Designing a minibinder against small ribosomal subunit protein uS19

The starting design is a helical minibinder of 73 residues that sits against its target, small ribosomal subunit protein uS19, using its second and third helices and the loop between them.

Target sequence: MPEFMIRGYTLDQLKSMSIEEFAQKVADSRTRRTLLRRLKIGFPPEWENFYRKCYLQLQGKYKKTIKTHAREIIILPSIVGAKVGVYNGKEFVEFEIKPEMIGRRLGEFVHTTKKVQHSAPGIGASKSSKFMKAKK

Starting design: DRELAKLFRELLREVMRSGGKLSKKQIRRAAAKIFRQYPMYGVMAEEILIGYAKNPKKSPRELLEEFLRAVRQ

This is the structural model for those sequences.
Amino acid sequence: MPEFMIRGYTLDQLKSMSIEEFAQKVADSRTRRTLLRRLKIGFPPEWENFYRKCYLQLQGKYKKTIKTHAREIIILPSIVGAKVGVYNGKEFVEFEIKPEMIGRRLGEFVHTTKKVQHSAPGIGASKSSKFMKAKK
Amino acid sequence: DRELAKLFRELLREVMRSGGKLSKKQIRRAAAKIFRQYPMYGVMAEEILIGYAKNPKKSPRELLEEFLRAVRQ
């Protein structure tokens, strides 16, 4: 597989973007609208604490899995690689944030006990192909 | 990087004006401009200034250099 890219940007380029740049250049319309609104009014403290812990974990300064109830948190490029736990209403589902998850919400990767039999990467058991291909 | 230096200097002025007596909450609020634009760099700024608040021995120049070094990593 060639290096990971979204809309022509490498992971390093994505990580260097401001939130505004990411929202305008890369995110889909729903995510862009949410991010731009949050830039104007502020992020919920739960989102800020989550991102802060992810950054600290990636620096080796936070050793635990980062747990949150906030399923609507948008995955920014800066937190790729973080190990997180997202509440599904009963328990925290733990996973590592992958590059193909950028721009999506934490809740998209948390299911009620669904098995996931990963198929070929071209479609994936996940929605990663959504980033690589336009639906139309 | 030059824009980040400008933003961090503005934050430093606010911290120094208070005499370095900001709580974590106040530091996070002051760093919000950086955080909203660059979350990773905003966290770096917060960490540097939280450390300063606990042990205020570094000069403003040293703090700026520490921030820029972290950004360039």

In the binder's second helix, Arg28 lies against the like-charged target Arg52, and Phe35 rests on target Glu48 and Tyr51. In the loop, Gln37 forms a backbone-to-backbone hydrogen bond with target Ile19, and Tyr38 meets target Met17 and Ser18. The third helix covers target Ile19, Arg52, Tyr55 and Leu56, and its Glu46 forms a salt bridge with target Arg52.

All structures and binding outcomes here are computed predictions rather than measurements. Mutations are always in the binder, and each mutant is built on the running best, initially the starting design.

1. Problem: Arg36Tyr and Val43Trp replace a loop arginine that grazes target Ile19, Leu39 and Gly42, and a third-helix valine resting on target Arg52 and Tyr55. True or false: the mutant is predicted to bind less well than the running best. Solution: True, so the starting design stays. No reliable pose emerges. Tryptophan may be too bulky here, but the two mutations' effects cannot be separated.

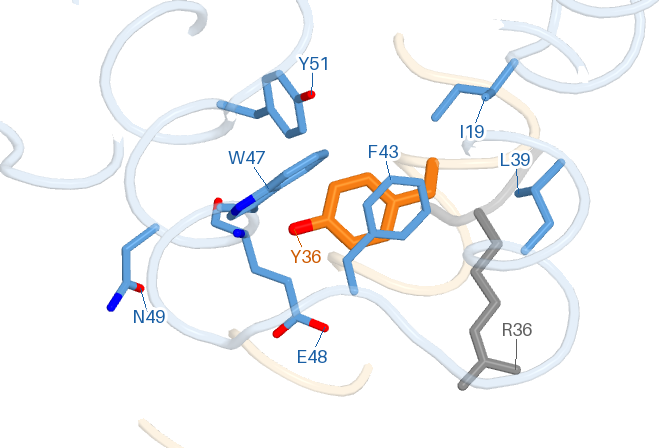
Arg36Tyr, with the old side chain gray, the new one orange, and target residues including Ile19, Leu39 and Phe43 blue. Each close-up shows one of several predicted models, with close polar atoms joined by dashes; the discussion ignores those that don't recur across predictions.

2. Problem: Gln37Asn shortens the loop residue whose backbone bonds to target Ile19. Does this mutant retain less predicted affinity than the running best? Solution: No, it has far more and becomes the running best. Asn37 keeps that bond, adds hydrogen bonds to the backbone of target Ile19 and Glu20, and nestles against target Ser18 and Leu39. Binder Arg36 now bonds to the backbone of target Leu39 and lies against Leu39 and Gly42. The shorter side chain probably positions its amide to meet the target backbone, letting the loop settle closer.

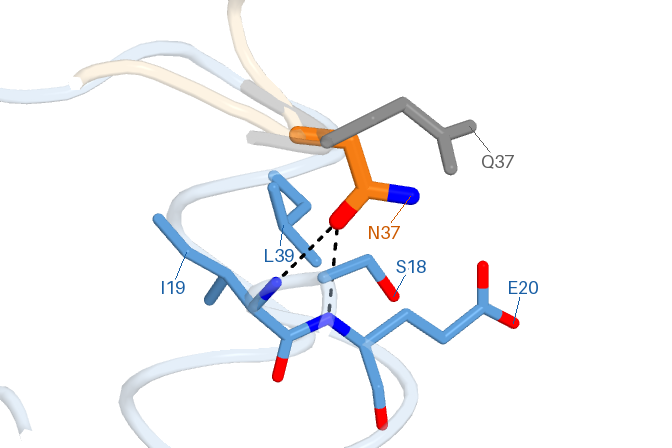
Gln37Asn beside target Ser18, Ile19, Glu20 and Leu39.

3. Problem: Arg17Lys changes a first-helix residue with no lasting target contact, and Met40Gln a third-helix residue lying on target Tyr55. Judge this mutant: does predicted binding drop? Solution: Yes, sharply. Lys17 makes no lasting contact and Gln40 still meets target Tyr55, but binder Arg36 leaves target Gly42 and Phe43, and Asn37 loses a hydrogen bond to target Ile19. The loop seems to loosen, though this pair alone cannot show which mutation is responsible.

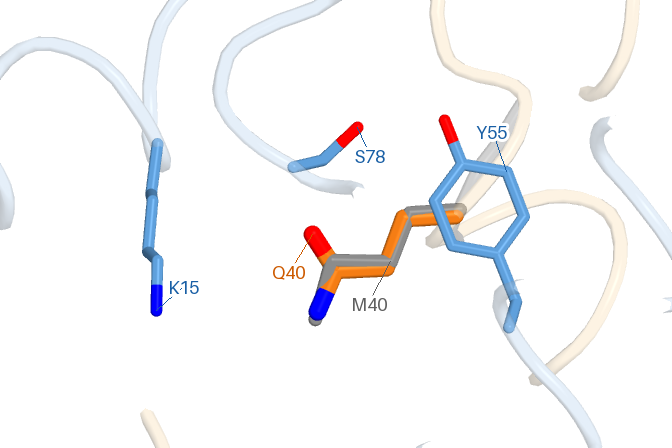
Met40Gln with target Lys15, Tyr55 and Ser78.

4. Problem: Asn37Glu replaces the amide bonded to target Ile19 and Glu20, and Glu46Gly removes a third-helix side chain that now only brushes target Arg52. Do they bring about stronger predicted binding? Solution: No, it weakens greatly, with no dependable pose. Glutamate may be too long for the backbone site, glycine may destabilize the helix, or both.

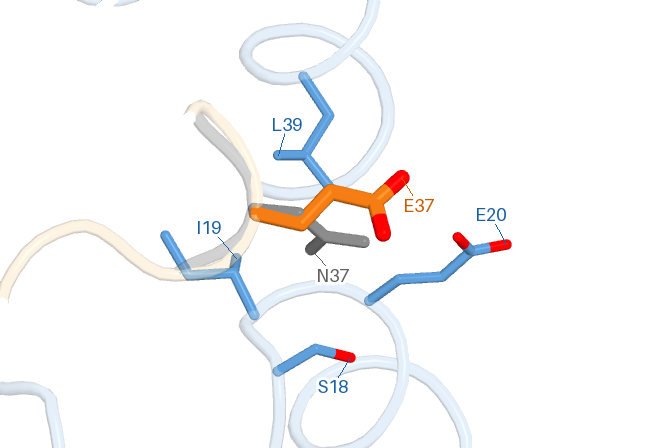
Asn37Glu laid onto the earlier design's pose, with target Ser18, Ile19, Glu20 and Leu39.

5. Problem: Asn37Gln restores glutamine at the position bonded to target Ile19 and Glu20, and Leu49Met alters a third-helix residue without steady target contact. Pick the word for predicted binding: stronger or weaker? Solution: Weaker, by far. Gln37 keeps only the bond between backbones, Met49 stays out of contact, and binder Arg36 releases target Leu39 and Gly42. Contacts with target Met17, Glu48 and Tyr55 return. This resembles the starting interface, suggesting that the reversion matters, although Leu49Met may contribute.

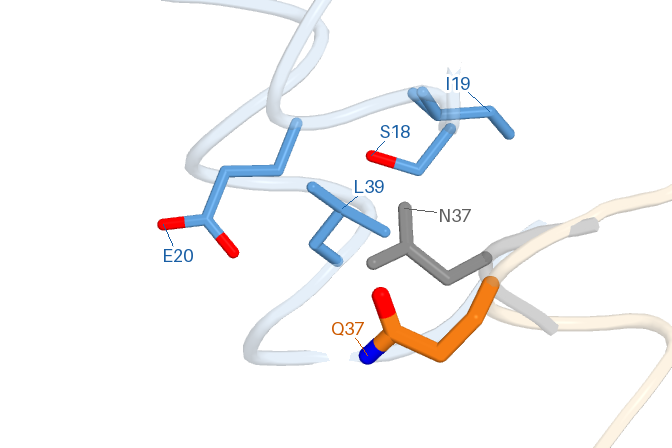
Asn37Gln near target Ser18, Ile19, Glu20 and Leu39.

6. Problem: Met40Gln alone puts a polar amide in place of the methionine on target Tyr55. Say whether it affects predicted binding. Solution: It seems to: binding weakens greatly. Gln40 bonds to the backbone of target Lys15 and touches Tyr55 and Ser78, while binder Phe35 gains target Glu48 and Arg52. However, binder Arg36 loses its bond to target Leu39 and its contacts with Gly42 and Phe43. In this setting, the loop's losses apparently outweigh the gains.

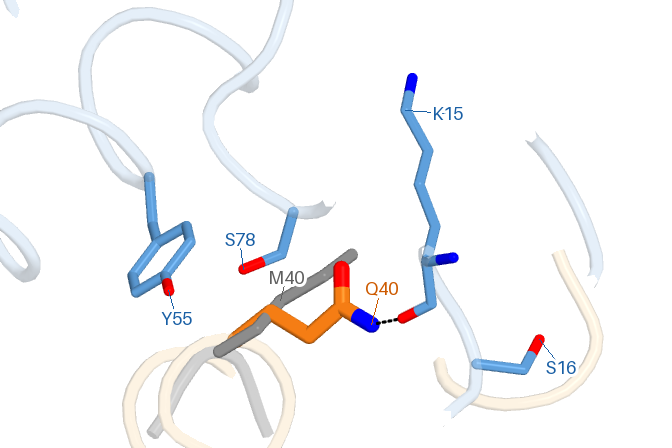
Met40Gln among target Lys15, Ser16, Tyr55 and Ser78.

7. Problem: Asn37His and Tyr38Ile change neighboring loop residues that both touch target Ser18, the first also bonding to target Ile19 and Glu20. True or false: predicted binding falls short of the running best. Solution: True, by a wide margin. Ile38 still meets target Ser18, but His37 keeps only the bond between backbones, and binder Arg36 loses its bond to target Leu39. Histidine's ring may be unable to mimic asparagine's amide, though neither mutation is tested alone.

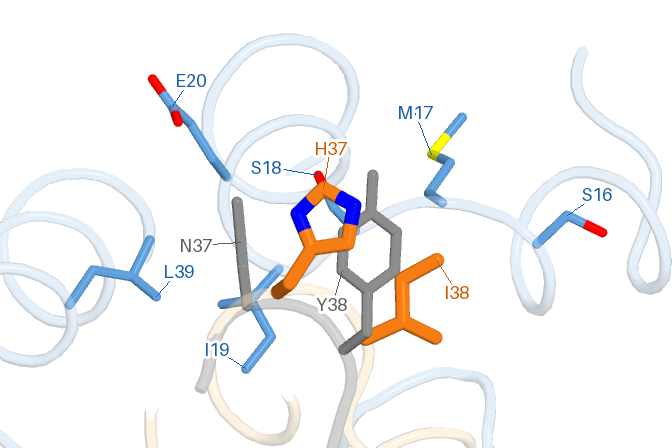
Asn37His and Tyr38Ile with target Ser16 through Glu20 and Leu39.

8. Problem: Asn37Gln lengthens the side chain bonded to target Ile19 and Glu20. Glu47Ile replaces a third-helix glutamate that touches target Leu56 and forms a salt bridge with target Lys61. Does this mutant retain less predicted affinity? Solution: Yes, far less, and its placement is uncertain. Isoleucine cannot form a salt bridge, which may compound the loss of asparagine.

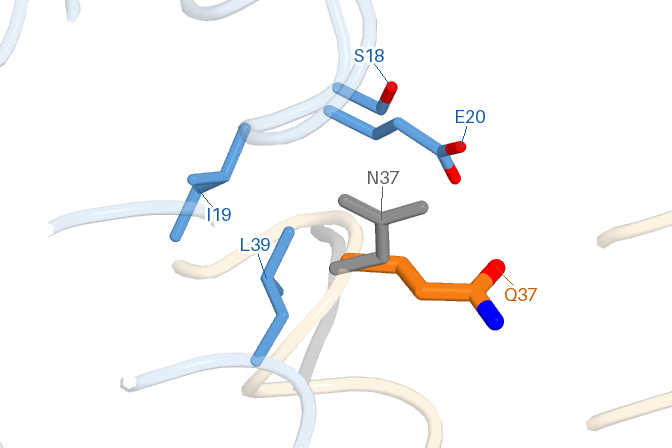
Asn37Gln alongside target Ser18, Ile19, Glu20 and Leu39.

9. Problem: Arg28Tyr removes a second-helix positive charge close to target Arg52. Judge this mutant: does modelled binding drop? Solution: Yes, steeply. Tyr28 lies against target Arg52, and binder Phe35 gains target Glu48 and Arg52. Yet binder Arg36 leaves target Gly42 and Phe43, and Asn37 loses a bond to target Ile19. Any relief from repulsion seems here to come at the loop's expense.

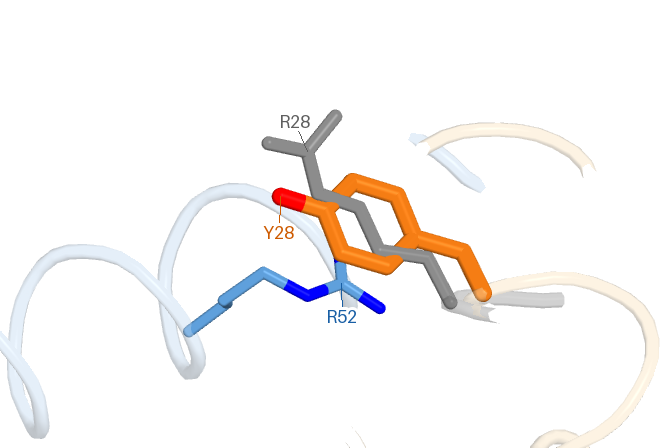
Arg28Tyr beside target Arg52.

10. Problem: Met40Arg puts a charged side chain where methionine meets target Tyr55. Does it bring about stronger predicted binding? Solution: No, binding becomes much weaker. With no trustworthy pose, contacts cannot explain this, but a long, positive side chain may be hard to accommodate here.

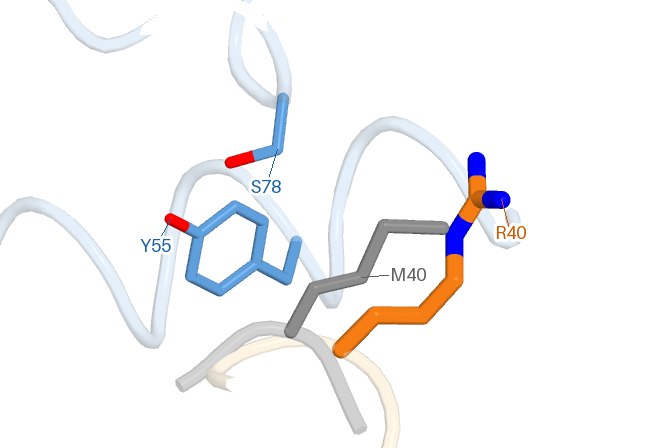
Met40Arg with target Tyr55 and Ser78.

11. Problem: Asn37Leu swaps the amide bonded to target Ile19 and Glu20 for a similarly sized hydrocarbon, and Met44His changes a third-helix residue grazing target Gln59. Is predicted binding stronger or weaker? Solution: Much weaker. His44 still only grazes target Gln59, Leu37 keeps just the bond between backbones, and binder Arg36 releases target Leu39 and Gly42. Leucine's side chain cannot hydrogen-bond, a plausible cause, although Met44His may share responsibility.

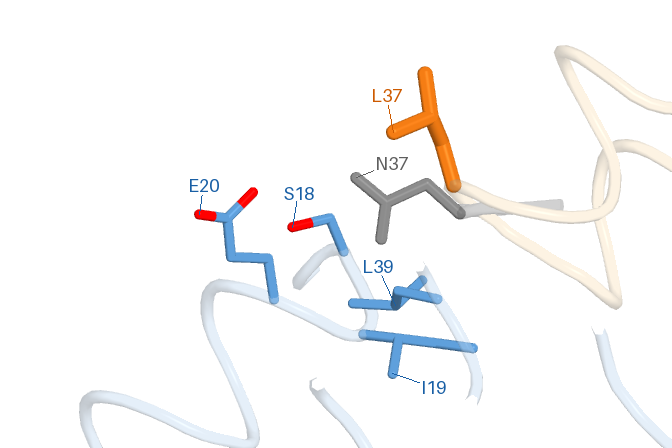
Asn37Leu near target Ser18, Ile19, Glu20 and Leu39.

12. Problem: Val43Leu enlarges the residue seated among target Arg52, Tyr55 and Leu56. Say whether it affects computed binding. Solution: It appears to: binding weakens greatly, and no convincing pose is found. As with the tryptophan mutant, this may reflect a snug site with little room beyond valine.

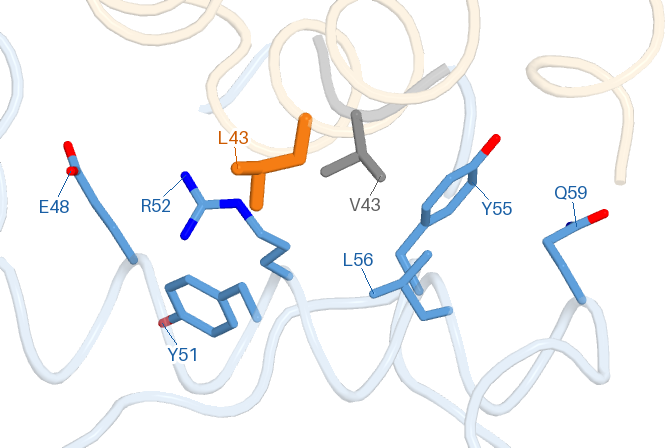
Val43Leu among target residues including Arg52, Tyr55 and Leu56.

13. Problem: Arg28Tyr and Met40Gln together replace the arginine near target Arg52 and the methionine on target Tyr55. True or false: the mutant is predicted to bind less well than the running best. Solution: False; it is predicted to bind better and becomes the running best, carrying Asn37 forward too. Tyr28 rests on target Arg52, while Gln40 bonds to the backbone of target Lys15 and touches Tyr55 and Ser78. Each mutation alone costs loop contacts, but together they preserve them. Perhaps the pair lets the binder gain contacts without shifting its loop.

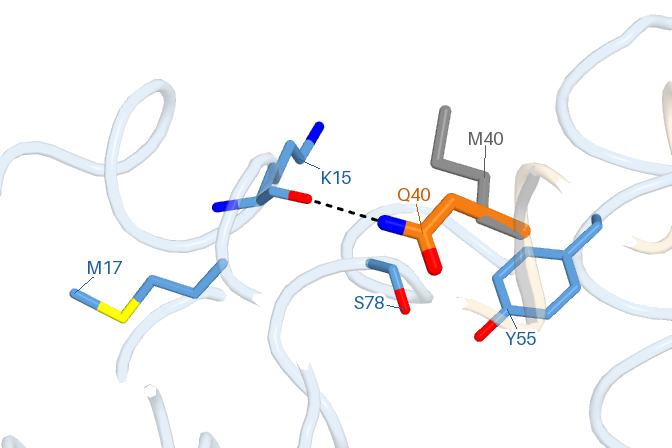
Met40Gln with target Lys15, Met17, Tyr55 and Ser78.

14. Problem: Asp1Gln neutralizes the binder's first side chain, which has no lasting target contact. Does this mutant retain less predicted affinity than the running best? Solution: Yes, far less. Gln1 makes no lasting contact either, so the contacts do not explain the result.

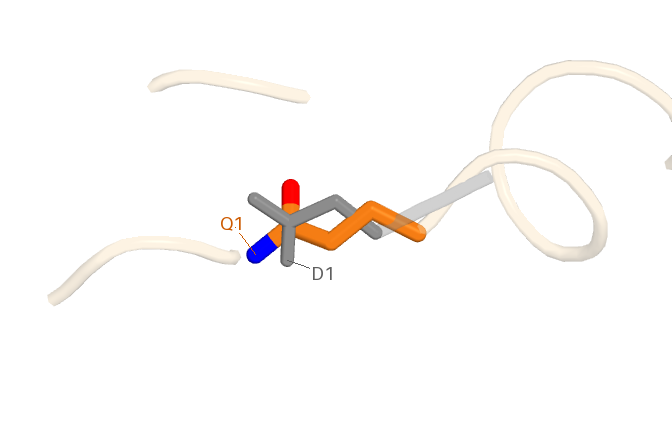
Asp1Gln, with no target residue close enough to draw.

15. Problem: Met44Lys adds a charge where methionine brushes target Gln59. Judge this mutant: does predicted binding drop? Solution: No, it holds about steady, and the running best keeps Met44. Lys44 likewise brushes target Gln59, while binder Glu46 gains packing against target Arg52 and Asn37 loses it against target Ser18. This position is probably peripheral enough to tolerate lysine.

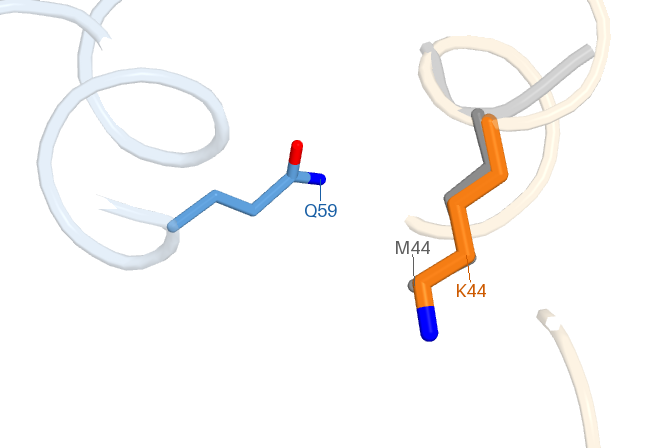
Met44Lys beside target Gln59.

16. Problem: Arg36Tyr replaces the loop arginine holding target Leu39, Gly42 and Phe43, and Pro39Asp replaces the third-helix proline against target Ile19 and Tyr55. Do they bring about stronger predicted binding? Solution: No, it weakens greatly, leaving no reliable pose. Tyrosine may fail to reproduce arginine's contacts, and aspartate brings charge to a largely nonpolar patch; either could be responsible.

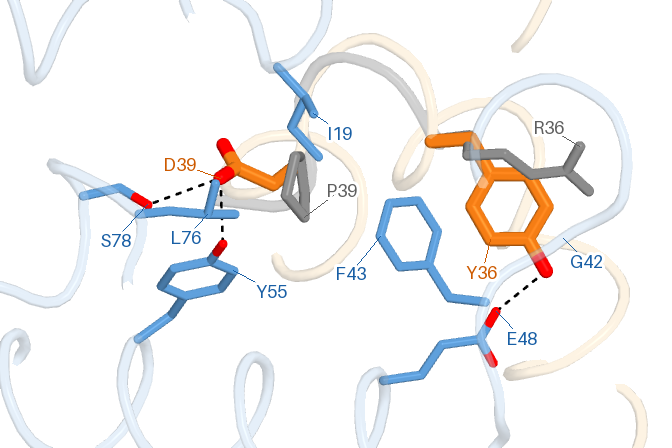
Arg36Tyr and Pro39Asp with target residues including Ile19, Gly42, Phe43 and Tyr55.

The best design overall is mutant 13, which carries Arg28Tyr, Gln37Asn and Met40Gln. It is predicted to bind far better than the start, with a confidently modelled interface.

Final design: DRELAKLFRELLREVMRSGGKLSKKQIYRAAAKIFRNYPQYGVMAEEILIGYAKNPKKSPRELLEEFLRAVRQ

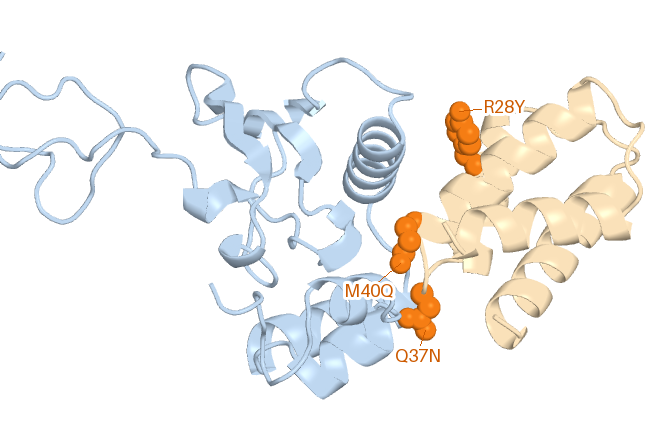
The final complex, with the target pale blue, the binder pale orange, and side chains that differ from the start as orange spheres.

For this target, the predictions favor a binder loop fastened to the target backbone. Position 37 is best served by asparagine's short amide, bonding to target Ile19 and Glu20, while binder Arg36 reaches target Leu39, Gly42 and Phe43. In the third helix, they favor compact nonpolar residues, Pro39 and Val43, against target Tyr55 and its neighbors. The binder's Glu46 and Glu47 supply salt bridges to target Arg52 and Lys61, though neither is tested alone. Aromatic Tyr28 and polar Gln40 are favored in the binder only as a pair, and position 44 accepts methionine or lysine.

The predictions argue against replacing the binder's Asn37, enlarging Val43, putting arginine at position 40 or, for unexplained reasons, making Asp1Gln. Above all, they disfavor gaining contacts elsewhere at the cost of the loop's hydrogen bonds.